A binder for this site on the phosphopantetheine-containing protein from Saccharomonospora faces a mixed chemical problem. Exposed leucines lie among acidic, basic and neutral polar side chains on a mostly helical surface, so covering the oily parts also means approaching groups that are normally surrounded by water.

The target sequence is: MSDPDISMEELGELLSSSSGVRVDTAELTAATTFDDLGLDSLAVLGVITAIERNRGVVLPPEAQETRSVREFLTILNDTLRKAA

The starting design, a minibinder of 94 residues, is: SLEALFRLLDALDRSDSDNGLEQMREILRFLEEDGDETEPFLAVRADLRDVTQRRLERFEREGSPPEEIRRFARRLIRAARDHVKKVIEEVRAQ

Backbone model:
């Protein structure tokens, strides 16, 4: 049984593959925002849509409203744990 | 064109529509019918079409509540409008 949680490194890879913007996971901090990565609200909606399709989940509205990558990851992993 | 798309999205944001599905369908219709083939437009079209179509299909499949659809459509319209404005400004700065 695989761990449902996604690491920060895995999220960085998802952001890179889903948005076309290179995300250097070594530079991600607790304070890093989507704006810092060049990802605007539309890009974040695109990432959410890709995750929902790939993992078969529905992310809550709060995921669309986060500016912090770490807060997004927390919401994502909470959702994945409940769906598991 | 990007400017025509911006005007559509801005108009949708200003409307007080309760019909989020129709707003999302209107966006898709525009993206299909606009003949702009410039790289900046095609990139925006790809991203916006993907998000809009996938969520519209889910809403229809699951019979989502109208208020949930309206809330999403409003967020989508604003996010897309702001994105398109940014792309327009980037193109003009070249």
């Amino acid at each position: 049984m695989s761990d449902p949680d996604i690491s920060m490194e895995e999220l960085g890879e998802l952001l890179s593959s889903s948005s076309g913007v290179r995300v250097d996971t070594a530079e991600l901090t607790a304070a890093t925002t989507f704006d810092d990565l060049g990802l605007d609200s539309l890009a974040v909606l695109g990432v959410i849509t890709a995750i929902e399709r790939n993992r078969g989940v529905v992310l809550p509205p709060e995921a669309q409203e986060t500016r912090s990558v770490r807060e997004f990851l927390t919401i994502l992993n909470d959702t994945l744990r409940k769906a598991a | 064109s990007l400017e025509a798309l911006f005007r559509l999205l801005d108009a949708l944001d200003r409307s007080d529509s309760d019909n989020g599905l129709e707003q999302m369908r209107e966006i898709l219709r525009f993206l299909e019918e606009d003949g702009d083939e410039t790289e900046p437009f095609l990139a925006v079209r790809a991203d916006l079409r993907d998000v809009t179509q996938r969520r519209l299909e889910r809403f229809e499949r699951e019979g989502s509540p109208p208020e949930e659809i309206r809330r999403f459509a409003r967020r989508l319209i604003r996010a897309a409008r702001d994105h398109v404005k940014k792309v327009i400004e980037e193109v003009r700065a070249q």

All structures here are models, and the effects on binding are estimates drawn from them that no experiment has tested. Each variant makes one replacement in the running best and is compared with it.

Q: What does R75F, in the binder's fourth helix, do to the starting design?

A: It is predicted to improve binding greatly. Arg75 forms a hydrogen bond with target Gln64 and a salt bridge with Glu65. Phe75 gives up those bonds but still lies against both residues, and it also reaches target Ser41 and Leu45. Meanwhile, binder Arg71 takes over the pairing with Glu65. The likely benefit is that nonpolar surface is covered while the acid keeps a partner. This variant becomes the running best.

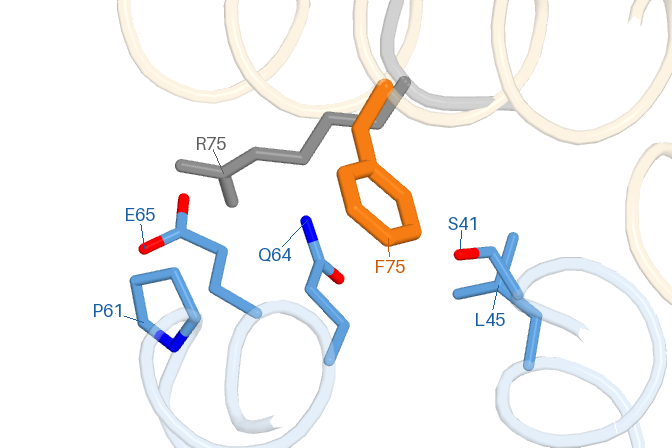
R75F is shown with the old side chain in gray, the new one in orange, and target Ser41, Leu45, Pro61, Gln64 and Glu65 in blue. In every panel, a dashed line is a polar contact in that particular model; the text follows the consensus of the predictions, so the two can differ.

Q: How does L76F fare, one position along the same helix?

A: It ranks lower. Leu76 only grazes target Leu42 and Leu45, whereas Phe76 rests against both, and binder Leu48 also settles against Leu42. Added contact does not guarantee a better fit, and the rigid ring may be too bulky for this space. Leu76 stays.

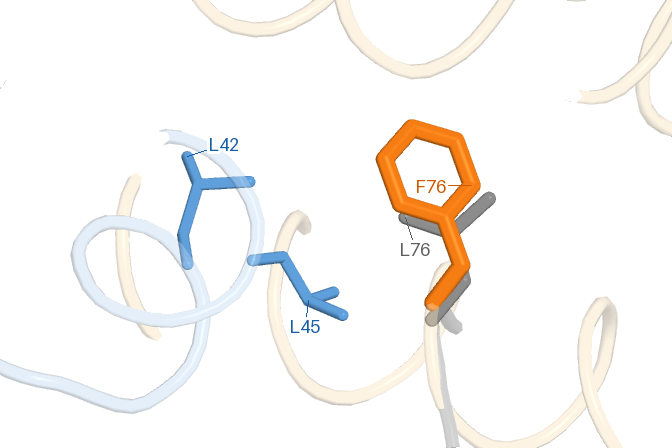
L76F is shown beside target Leu42 and Leu45.

Q: What follows from H83K, farther along the fourth helix?

A: The modelled interaction gets weaker. His83 hydrogen-bonds to target Asp40 and lies against both it and Leu42. Lys83 keeps the Leu42 contact and forms a salt bridge with Asp40. Elsewhere, binder Leu76 gains contact with target Leu45, while binder Arg54 loses target Thr49. A compact ring that both bonds and packs may suit this spot better than a flexible charged chain, and His83 is kept.

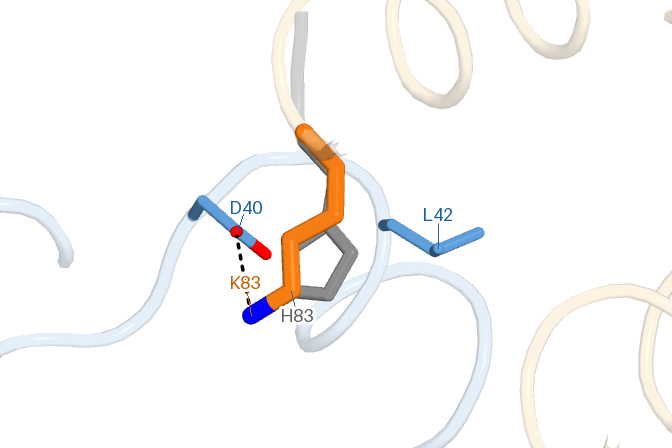
H83K appears with target Asp40 and Leu42.

Q: What is the effect of R55V, in the binder's third helix?

A: It is expected to reduce affinity sharply. Arg55 forms a salt bridge with target Glu52, which the short, uncharged valine cannot do; it merely brushes target Thr49. Binder Phe72 gains contacts with target Leu45 and Gln64, apparently too little compensation. The lost charge pair probably matters in this version of the interface, and the replacement is dropped.

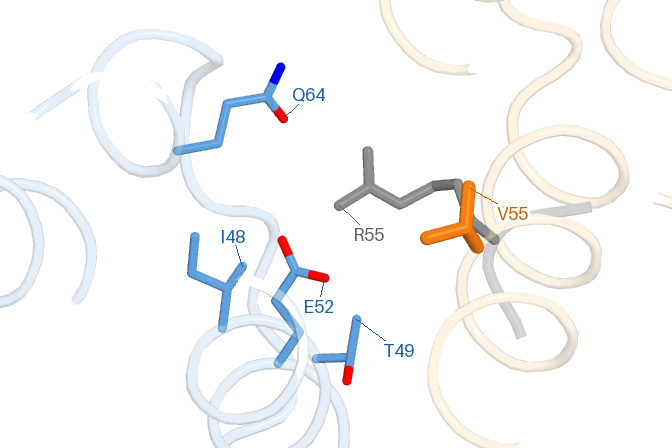
R55V is drawn with target Ile48, Thr49, Glu52 and Gln64.

Q: How does F75L, exchanging a ring for a branched chain in the fourth helix, compare?

A: The variant ranks worse. Phe75 spans target Ser41, Leu45, Gln64 and Glu65, and of these Leu75 retains only Gln64. Binder Ala79 picks up a contact with target Leu42. Leucine is still hydrophobic, but its shape seems to leave target Leu45 less well covered. The running best keeps Phe75.

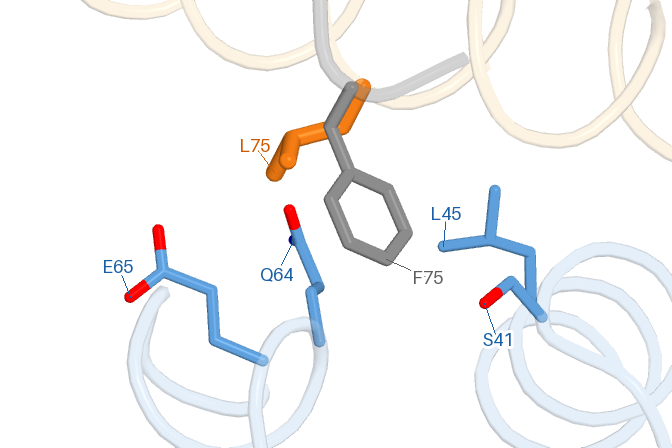
F75L is shown among target Ser41, Leu45, Gln64 and Glu65.

Q: What happens when A79M lengthens a side chain one turn along that helix?

A: It is predicted to impair binding severely. The methyl group of Ala79 sits against target Ser41. With methionine there, the binder cannot be placed reliably on the target, so no new contacts can be described. A plausible inference is that the helix passes too close to the target to admit a long side chain. Ala79 remains.

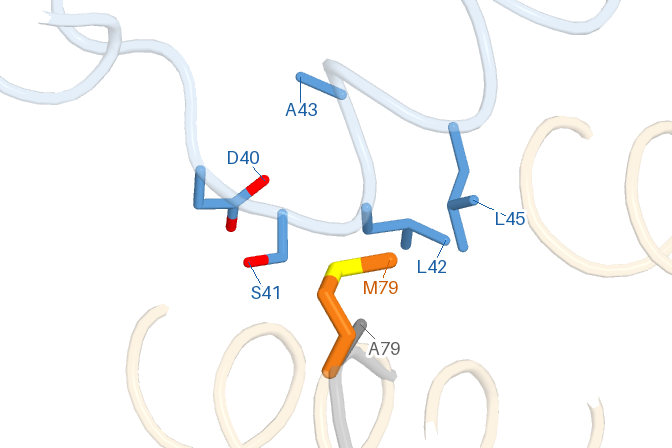
The A79M variant is laid onto the earlier design's pose, with target Asp40, Ser41, Leu42, Ala43 and Leu45.

Q: Where does F75W, with its larger ring system on the fourth helix, rank?

A: It ranks lower than the running best. Trp75 preserves the contacts with target Ser41, Leu45 and Gln64 but loses Glu65. Binder Phe72 gains target Leu45, while binder Arg71 comes away from target Pro61. The larger indole may unsettle the fit of its neighbours, and it is not carried forward.

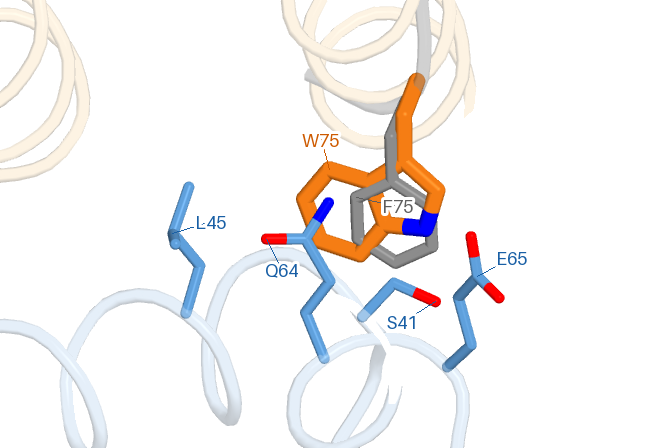
F75W is pictured with target Ser41, Leu45, Gln64 and Glu65.

Q: And what does tryptophan do at the adjacent position, in L76W?

A: The modelled interaction gets much weaker. Where Leu76 lightly touches target Leu42 and Leu45, Trp76 presses on Leu45, and binder Leu48 gains contact with Leu42. Taken with L76F, this suggests a penalty that grows with ring size, although the contacts themselves show no obvious defect. Leu76 is retained.

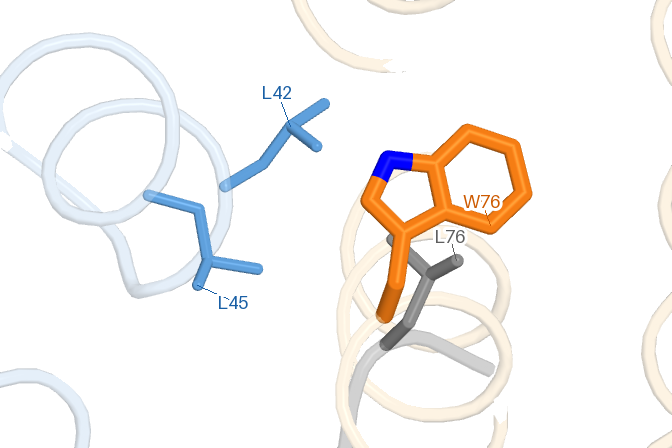
L76W appears next to target Leu42 and Leu45.

Q: What comes of F75E, which places an acid on the fourth helix?

A: This replacement is expected to reduce affinity greatly. Glu75 loses the phenylalanine's contact with target Ser41 and only skims Leu45, Gln64 and Glu65. The salt bridge from binder Arg71 to Glu65 also disappears. A carboxylate is poor cover for a leucine and probably repels the nearby target acid. The running best is unchanged.

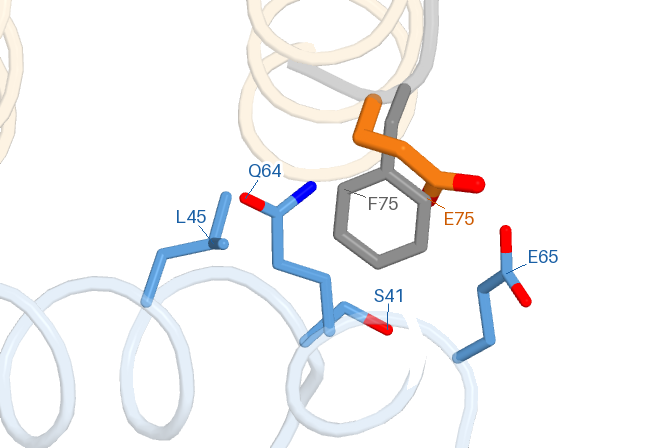
F75E is drawn near target Ser41, Leu45, Gln64 and Glu65.

Q: How does the design respond to R54Y, in the third helix?

A: It ranks higher. Arg54 lies against target Thr49 and Arg53, which brings two positive charges close together. Tyr54 keeps both contacts, adds one with target Glu52 and hydrogen-bonds to that residue. Relief of repulsion and the new bond could each contribute, and this variant cannot separate them. R54Y joins R75F in the running best.

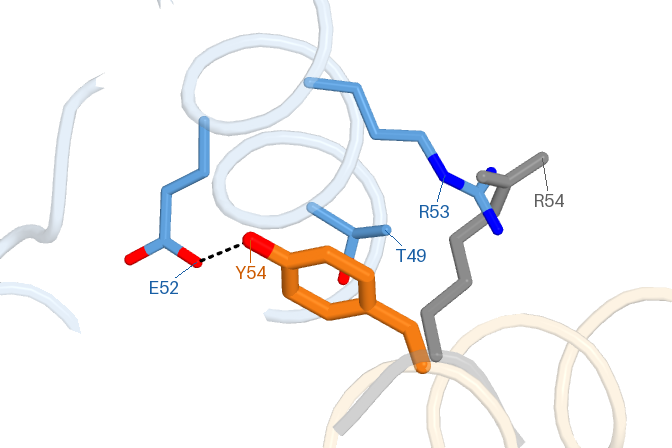
R54Y is shown with target Thr49, Glu52 and Arg53.

Q: What does A79L do in the fourth helix of this updated design?

A: It ranks far worse. Leu79 keeps alanine's contact with target Ser41 and adds Leu42, but its neighbours suffer. Binder Phe75 loses Ser41, and binder Arg71 loses both target Pro61 and its salt bridge with Glu65. As with methionine, the extra bulk probably wedges the helix away from the target. Alanine is kept.

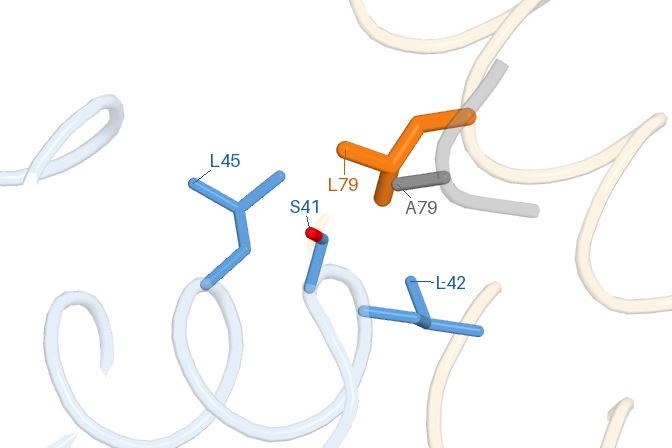
A79L is pictured beside target Ser41, Leu42 and Leu45.

Q: What is the result of L48V, which shortens a side chain in the third helix?

A: Predicted binding is about the same. Binder Leu48 makes only glancing contact with target Leu42, and Val48 sits more closely against it. The closer contact brings no clear benefit, suggesting that this position contributes little. The running best keeps Leu48.

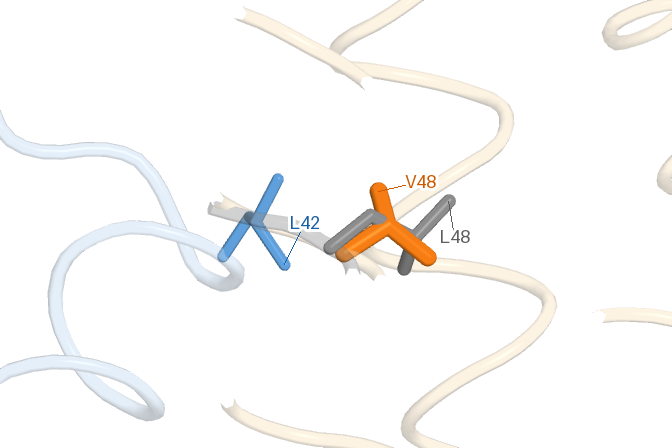
L48V is shown with target Leu42.

Q: How does F75V, putting a small branched residue on the fourth helix, turn out?

A: It ranks about level with the running best. Val75 retains target Leu45 but gives up Ser41, Gln64 and Glu65. Elsewhere, binder Arg55 gains a hydrogen bond to Gln64, and binder Leu76 closes on Leu45, which may compensate. Keeping Leu45 covered could explain why valine is tolerated where leucine is not, though the leucine variant also lacks Tyr54. Phe75 stays.

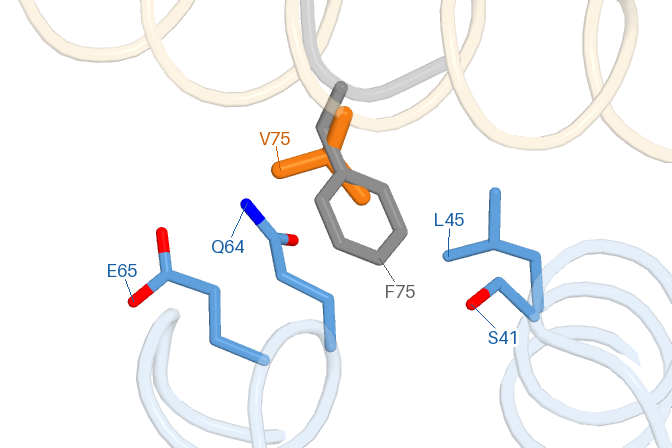
F75V appears among target Ser41, Leu45, Gln64 and Glu65.

Q: What about L48I, which moves the branch point of a third-helix side chain?

A: The modelled interaction is essentially unchanged. Like valine, binder Ile48 turns leucine's faint contact with target Leu42 into a fuller one. These three aliphatic residues seem interchangeable here, and the replacement is not adopted.

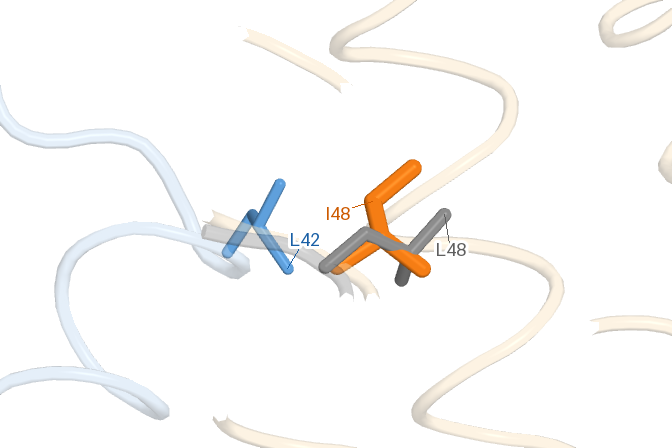
L48I is drawn beside target Leu42.

Q: What happens when F75Y adds a hydroxyl to the ring on the fourth helix?

A: Expected affinity stays about the same. Tyr75 holds the contacts with target Ser41, Leu45 and Gln64 and adds a hydrogen bond to the backbone of Gln64. It no longer rests on Glu65, however, and binder Arg71 loses both target Pro61 and the Glu65 salt bridge. Gains and losses may cancel, and Phe75 remains.

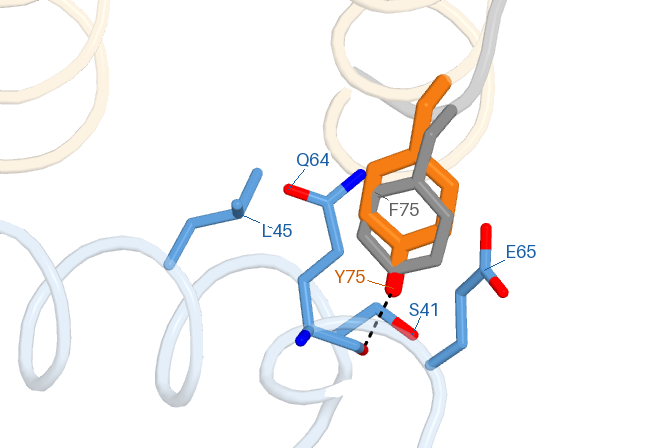
F75Y is shown against target Ser41, Leu45, Gln64 and Glu65.

Q: How does D50E, a longer acid in the third helix, compare?

A: The ranking hardly moves. Binder Asp50 forms a salt bridge with target Arg53, and Glu50 forms the same one. The flexible arginine can presumably meet a carboxylate at either reach. Asp50 is retained.

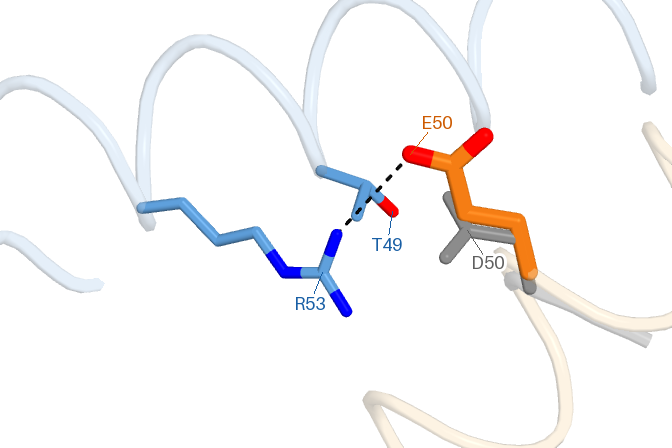
D50E appears with target Thr49 and Arg53.

Q: What if D50W puts a large aromatic residue at that same position?

A: No clear change in binding is predicted. Trp50 gives up the salt bridge with target Arg53 and instead lies across target Gly46, Thr49 and Ala50. There appears to be room for a ring here, with the newly covered surface roughly offsetting the lost charge pair. The running best keeps Asp50.

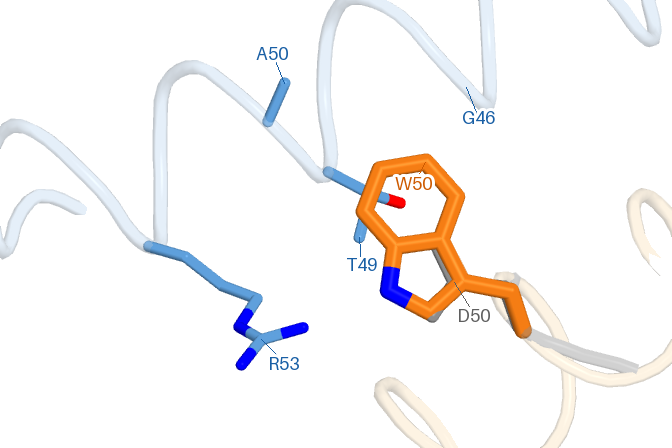
D50W is pictured with target Gly46, Thr49, Ala50 and Arg53.

Q: What does R55N, a shorter and neutral polar residue in the third helix, bring?

A: It ranks about the same. In the running best, which now carries Tyr54, Arg55 has no salt bridge and only grazes target Ile48, Glu52 and Gln64. Asn55 just reaches target Thr49, and binder Arg58 loses its salt bridge with Glu52. The contrast with R55V may arise because Tyr54 now engages Glu52, or because asparagine suits the spot better than valine; these variants do not distinguish the two. Arg55 stays.

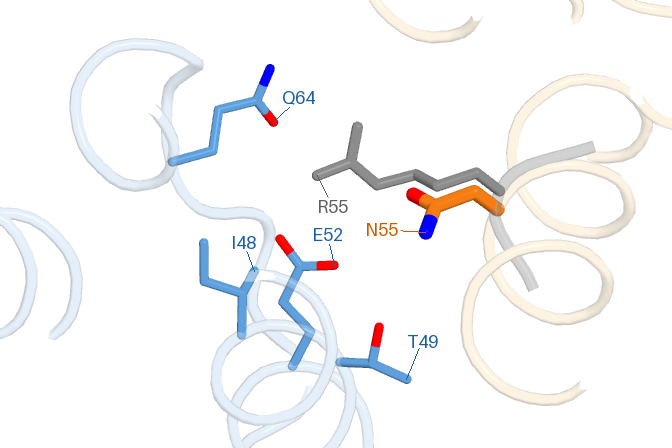
R55N is drawn near target Ile48, Thr49, Glu52 and Gln64.

Q: How does L76I, swapping leucine for its isomer in the fourth helix, fare?

A: The modelled interaction holds about steady. Leu76 brushes target Leu42 and Leu45, while Ile76 sits more firmly on Leu45. Tolerance of an equally sized side chain supports the idea that bulk is the trouble with aromatic rings here. Leu76 is kept.

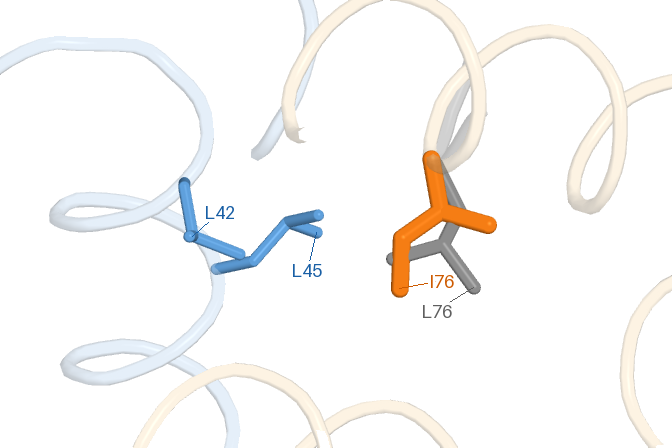
L76I is shown alongside target Leu42 and Leu45.

The best design overall is R54Y+R75F, which ranks far better than the start and has a confidently predicted interface. Its sequence is: SLEALFRLLDALDRSDSDNGLEQMREILRFLEEDGDETEPFLAVRADLRDVTQYRLERFEREGSPPEEIRRFARFLIRAARDHVKKVIEEVRAQ

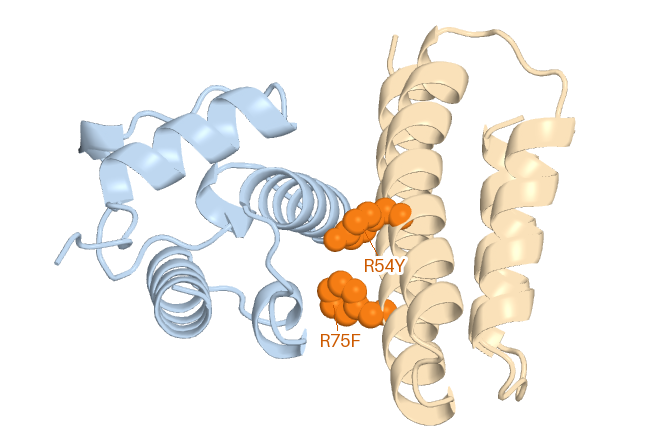
The whole final complex is shown with the target in pale blue, the binder in pale orange, and the side chains changed by R54Y+R75F as orange spheres.

The predictions favor a binder that covers the target's leucines and gives the surrounding polar groups partners. On the binder's fourth helix, position 75 needs an uncharged side chain that reaches target Leu45. Phenylalanine serves, with tyrosine and valine about level, while leucine and tryptophan rank lower and arginine and glutamate far lower. Position 79 does best as a small alanine against target Ser41, position 76 as leucine or isoleucine, and position 83 as histidine, hydrogen-bonded to target Asp40.

On the third helix, the models prefer tyrosine at 54, bonded to target Glu52 and lying against Thr49 and Arg53. Binder Val51 also covers target Leu45, and binder Arg58, Arg71 and Lys86 pair with target Glu52, Glu65 and Asp40 respectively, though no variant tests these four positions directly. Binder positions 48 and 50 tolerate the replacements tried, and position 55 accepts arginine or, with Tyr54 present, asparagine.

The features predicted to impair binding are bulk at binder position 79, aromatic rings at 76, charge at 75, lysine at 83, an arginine at 54 facing target Arg53, and valine at 55 where it removes a salt bridge with target Glu52.